Minibinder mutations against a Pseudomonas TIGR02444 family protein

A tryptophan near the N-terminus of the target, a TIGR02444 family protein from Pseudomonas, sits in a mostly helical site where leucines and alanines mix with many charged side chains. Nothing here is measured: all structures and binding effects are computational predictions.

Target: MCADLWSFALSTYARPGVEAACLSLQEQGADVCLLLCGAWLEQRGVALTAERIEALQQIARPWQAQVIEPLRQVRVQWRAMAGKDERLAALRERVKALELDAERQLLMRLDVLAQQWPSNEGADQQRWLEGLAAEDAANLDHDALQQLRVVATGT

Starting binder: SEGEDAGLSPQERERRARRRKYDEYMYLQGQINKLEDQIEAYRALIEESGGKNKKEYEAKIKKLKEKKAVLSKKASKLYKRLRMLYNPD

Computed backbone of the complex, before any changes:
Amino acid sequence: MCADLWSFALSTYARPGVEAACLSLQEQGADVCLLLCGAWLEQRGVALTAERIEALQQIARPWQAQVIEPLRQVRVQWRAMAGKDERLAALRERVKALELDAERQLLMRLDVLAQQWPSNEGADQQRWLEGLAAEDAANLDHDALQQLRVVATGT
Amino acid sequence: SEGEDAGLSPQERERRARRRKYDEYMYLQGQINKLEDQIEAYRALIEESGGKNKKEYEAKIKKLKEKKAVLSKKASKLYKRLRMLYNPD
Repeated sequence: MCADLWSFALSTYARPGVEAACLSLQEQGADVCLLLCGAWLEQRGVALTAERIEALQQIARPWQAQVIEPLRQVRVQWRAMAGKDERLAALRERVKALELDAERQLLMRLDVLAQQWPSNEGADQQRWLEGLAAEDAANLDHDALQQLRVVATGT
Repeated sequence: SEGEDAGLSPQERERRARRRKYDEYMYLQGQINKLEDQIEAYRALIEESGGKNKKEYEAKIKKLKEKKAVLSKKASKLYKRLRMLYNPD
């Protein structure tokens, strides 16, 4: 049975409390796609290493900066004008779909990399969420991380 | 299909249901695009004919816009549930 990252992310993000937790962490600089990847890796029991964290970041950072964020800015900038221009509103709806597909593409790229890593390789709990959320764990909203962790595994 | 969901864990069924909602959103956007193309085609006919049959074509445009509005509302609700980031609409 396929346990791919994208399908995991869609179902997990839809669960109560997850969007709010991810928003809080995003305000602290976290990448929501990486957070969902982290929750998925914790569920799989994949061993956490600095090399693996960096490999995921090397995929996510440029994709976020060069693909997703530009699409988001176009969508945001066009909001007011689209209210007054039905043809621009139609184009803006296409940009929203592209933004979703770009998020899917990032999760698929992370999935391809992380599928190479054995499941159940790590010791007890591997703290992927802390490792992917920020470089400095002391500034993290730990309640938000635990909310995400509990939802991803509990259930 | 429903038969293909049998034997899946509750978590796997939920993942498939969310994937079907993503596919539904993309399908709705395609249908909206087709409606937009049809509306533009009628607008071109009004312009090309010098206004002949303008009333008839405007009535067709109105019906297409009503259908588009229904689909757009549904797509907007799905978009809010599918996005992974804070995205002010």

The 89-residue binder meets the target through helix 1, part of helix 2 and a C-terminal loop. Each round mutates the template, the best design so far, which changes only when a variant outranks it.

Round 1 is E40P/D89L. Binder E40, in helix 1, forms a salt bridge with target R87, while loop residue D89 pairs with target R92 and K96. Per the model, the mutations probably lower affinity. No reliable pose emerges. Lost salt bridges or a proline disrupting the helix could be responsible.

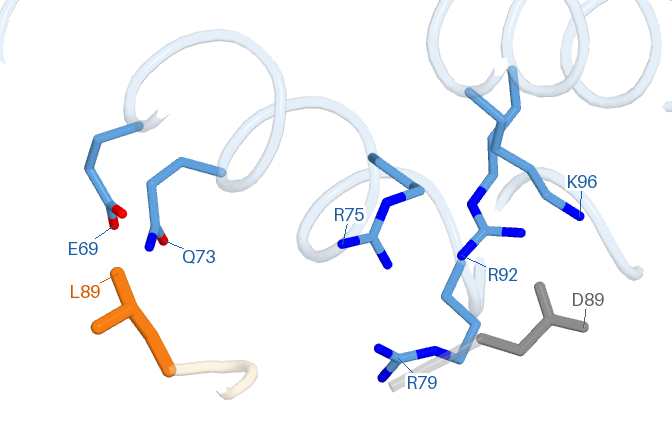
D89L overlaid on the template's pose near target R79, R92 and K96, with the old side chain gray, the new one orange and target residues blue. Dashes in these pictures mark polar contacts in a single prediction; some don't hold up in repeat predictions, and the text doesn't count them.

Round 2 is R43N/Y86T/D89Y. In helix 1, R43 pairs with target E86; in the loop, Y86 rests against target L23 and D89 has its salt bridges. The variant is predicted to perform like the template. T86 keeps the L23 contact and hydrogen-bonds to target Q26, while N43 and Y89 give up the charge pairs, which seem dispensable or offset here.

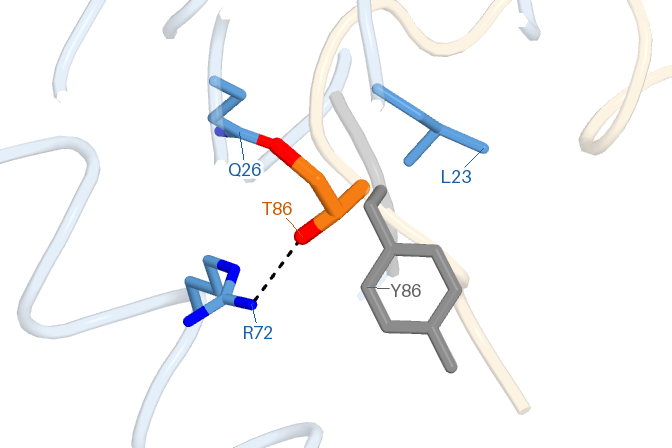
Y86T beside target L23, Q26 and R72.

Round 3 is Y22R/E36K/L85F. In helix 1, Y22 lies against target W6 and R104, and E36 against target A90; loop residue L85 touches target V32. The computed effect on binding is strongly detrimental. The variant cannot be placed with confidence. Added positive charge may suit this arginine-rich surface poorly, but the mutations cannot be separated.

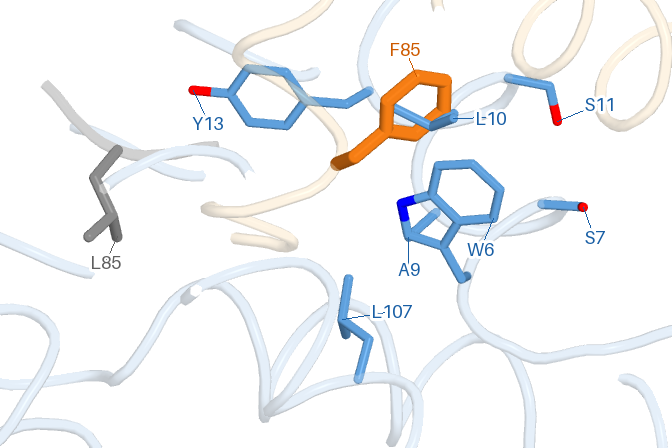
L85F overlaid on the template's pose near target W6, L10, Y13 and L107.

Round 4 is Y22Q alone, replacing the ring that meets target W6 and R104. The binder is now expected to bind far less readily. Its pose is uncertain, but a flexible amide plausibly cannot match a flat ring's packing against the tryptophan.

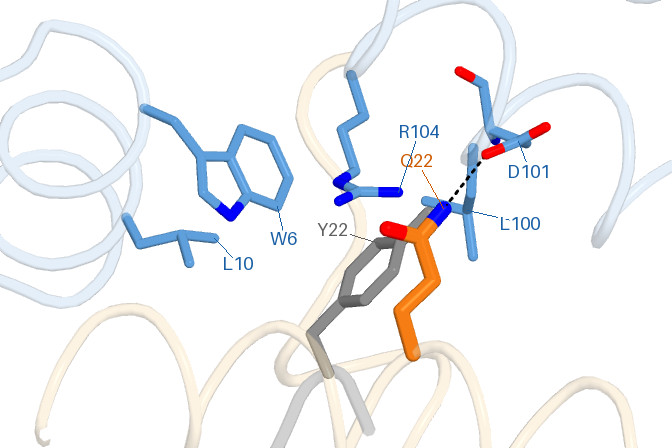
Y22Q beside target W6, L10 and R104.

Round 5 is M84G. This loop methionine nestles among target A9, L10, Y13 and E103. With glycine, the modelled binder holds the target about as firmly. G84 only grazes target Y13 and L100, but binder L85 now contacts Y13 and binder D37 pairs with target R94, which may compensate.

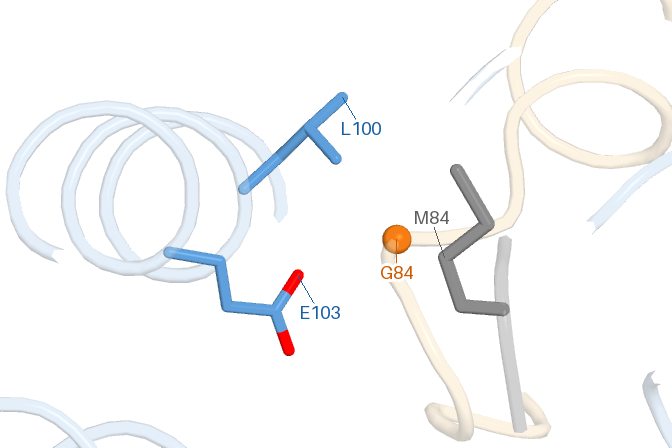
M84G near target L100 and E103, with the old binder overlaid on the new pose.

Round 6 is R15E/N87G. Binder R15, in helix 1, touches target S7, and loop residue N87 hydrogen-bonds to target R72, R75 and E99. Per the model, the pair probably boosts affinity, and it enters the template. E15 still touches S7, while G87 has no lasting contact. The contacts do not explain the gain; reduced positive charge or a more flexible loop might.

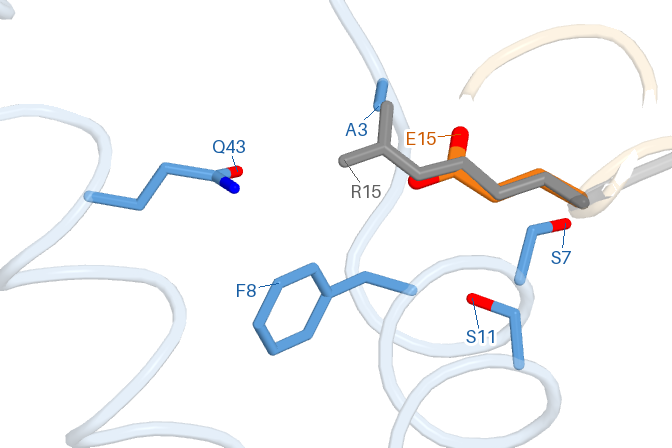
R15E beside target S7, F8 and S11.

Round 7 is Y86F/G87Y, both in the loop. Y86 now touches target E19 and L23, with a backbone hydrogen bond to target R72, and G87 has no regular partner. Predicted performance is about level with the template. Y87 leans on R72, while F86 only skims target L23 and Q26, so gain and loss may cancel.

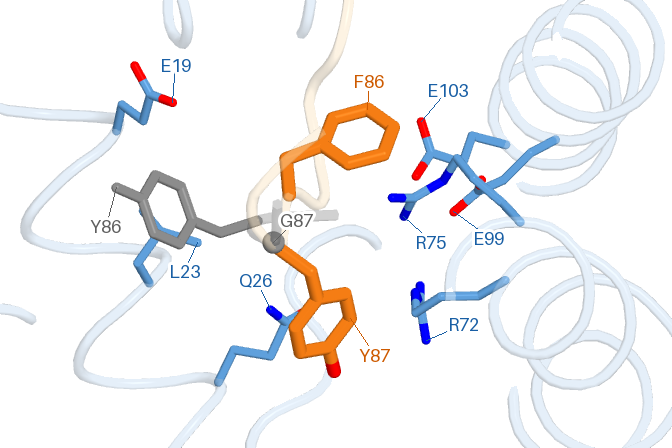
Y86F/G87Y beside target L23, Q26, R72 and R75.

Round 8 is Y25W, at a helix 1 tyrosine covering target A97 and L100. The predicted effect on binding is highly unfavorable. W25 covers the same residues, but binder Y79 loses its contacts with target E99 and L100. The larger ring may crowd this helix 2 residue out of place.

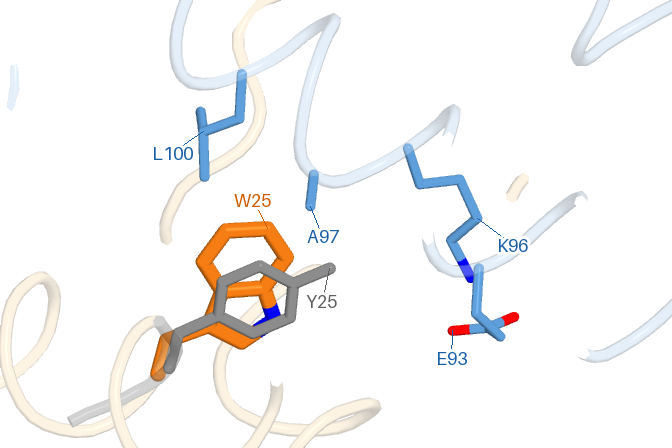
Y25W beside target K96, A97 and L100.

Round 9 is Q29R, at a helix 1 glutamine that only brushes target E93 and A97. The binder is now predicted to bind far more readily, and it becomes the template. R29 settles against both residues despite the like charge of nearby target R94, which pairs with binder E36. Arginine's length and its charge beside E93 probably fit this spot better.

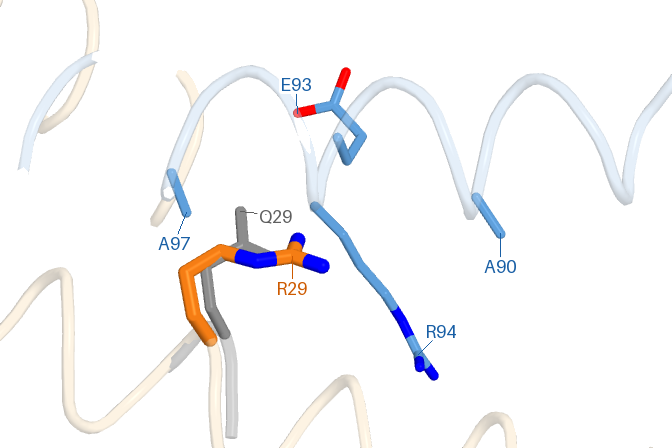
Q29R beside target E93, R94 and A97.

Round 10 is R18A/E36D/L85S. In helix 1, R18 touches target L10, S11 and A14, and E36 meets target A90 and R94; loop residue L85 contacts target E103. With these mutations, the modelled binder holds on more firmly, and all are carried forward. A18 keeps L10 and S11, D36 loses the salt bridge, and S85 lightly touches a mostly polar patch. Binder R29 gains a salt bridge with target E93. Smaller side chains may let the interface settle, though no single mutation can be credited.

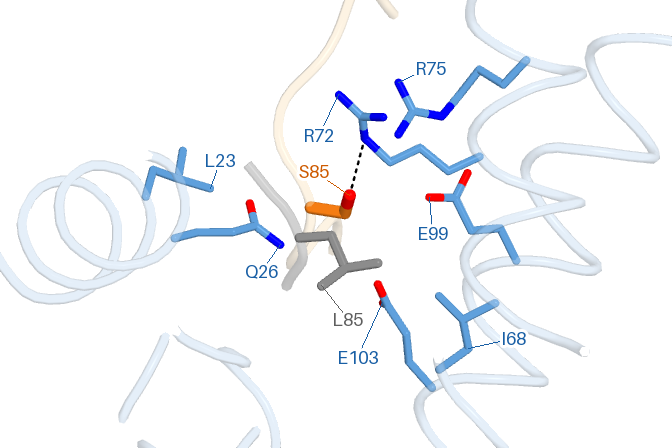
L85S among target Q26, R72, R75, E99 and E103.

Round 11 is E40D, shortening the helix 1 acid that lies against and pairs with target R87. Per the model, affinity probably stays about the same. D40 loses the packing but keeps the salt bridge, suggesting that the extra length matters little.

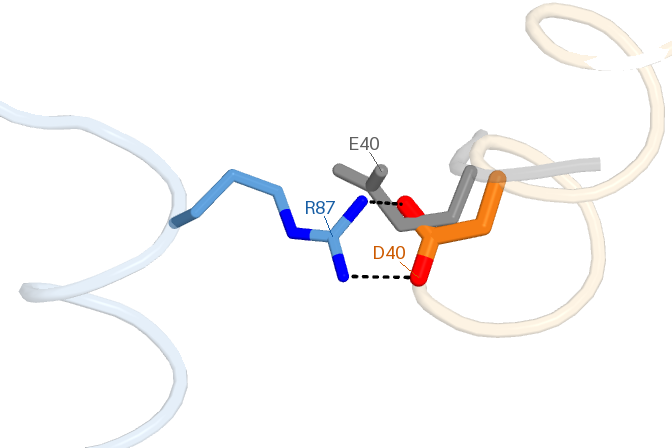
E40D beside target R87.

Round 12 is Y86Q. The loop tyrosine touches target Q26, E27 and R72, and its backbone hydrogen-bonds to target Q26, R72 and R75. The variant is computed to perform much like the template. Q86 rests on target L23 and Q26 and keeps those backbone bonds, which may matter more than the ring.

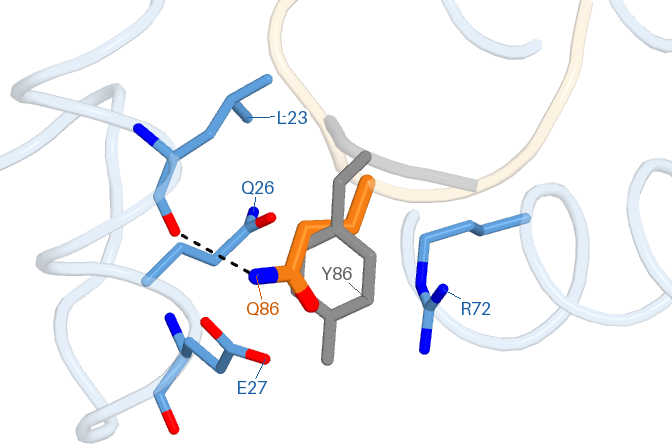
Y86Q beside target L23, Q26, E27 and R72.

Round 13 is E15I/Y22H, both in helix 1. E15 touches target S7, and Y22 touches target W6, L10 and R104. The predicted effect on binding is neutral. I15 keeps S7, and H22 keeps W6 and L10. Histidine presumably supplies the flat ring that glutamine lacks.

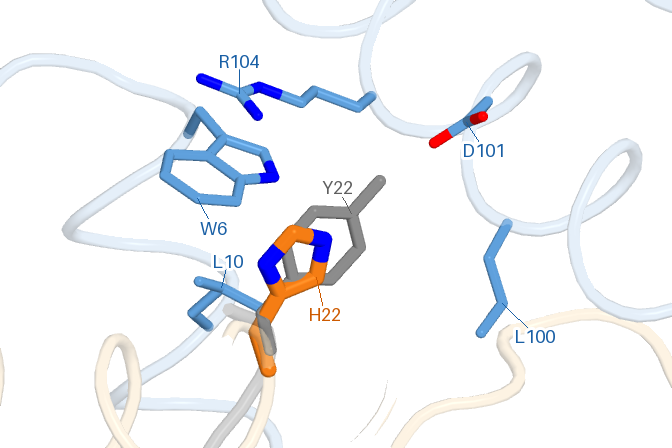
Y22H beside target W6, L10 and R104.

Round 14 is E15I alone, at the glutamate next to target S7. The binder is expected to bind as before. I15 makes the same contact, so negative charge seems unnecessary here. The result also suggests that Y22H is tolerated in its own right.

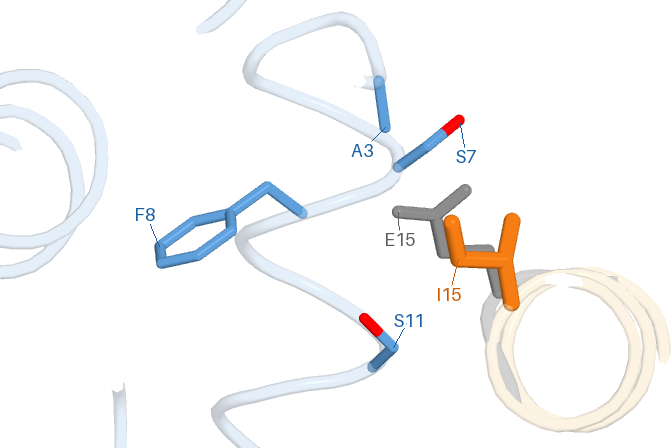
E15I beside target S7, F8 and S11.

Round 15 is N33Q/Y86F. In helix 1, N33 lies against target R94, while loop residue Y86 engages target Q26, E27, R72 and R75. With this pair, the binder is predicted to hold the target less firmly. Both new residues make only glancing contacts, and binder R29 loses its salt bridge with target E93. Y86F is tolerated in round 7, which casts suspicion on N33Q, but the template and accompanying mutation differ.

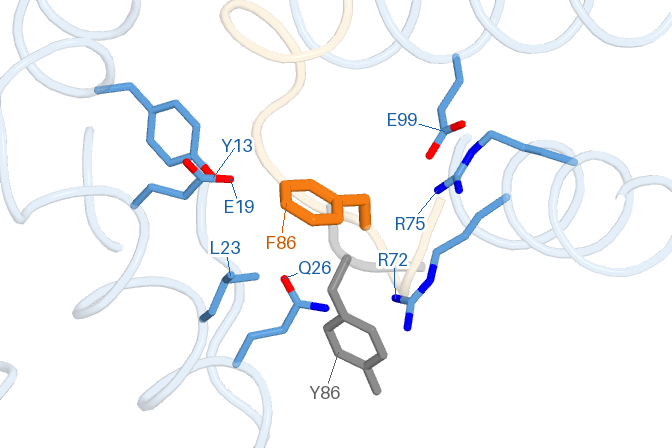
Y86F beside target L23, Q26, R72 and R75.

The best design is the round 10 variant, R15E/R18A/Q29R/E36D/L85S/N87G relative to the start. It ranks far above the start in the predictions, with a confidently modelled interface.

Best design: SEGEDAGLSPQEREERAARRKYDEYMYLRGQINKLDDQIEAYRALIEESGGKNKKEYEAKIKKLKEKKAVLSKKASKLYKRLRMSYGPD

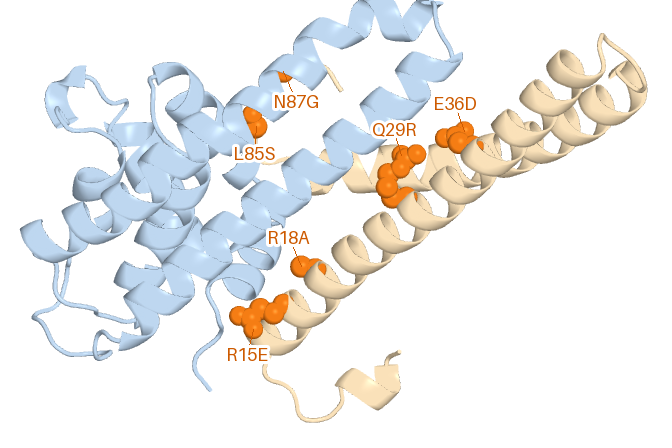
The whole complex, with the target pale blue, the binder pale orange and side chains that differ from the start as orange spheres.

Against this target, the predictions favor an interface carried by helix 1. Binder position 22 wants a flat ring, tyrosine or histidine, against target W6 and L10. Position 25 prefers tyrosine over target A97 and L100, and position 29 an arginine reaching target E93. At position 40, either acid pairs with target R87.

The binder's loop is more forgiving and makes many of its polar contacts through the backbone. Small residues at binder positions 18, 85 and 87 accompany predicted gains, though only in combination with other mutations. The predictions argue most clearly against glutamine at 22 and tryptophan at 25. Arginine at 22, glutamine at 33 and proline at 40 are also suspect, but none is tested alone.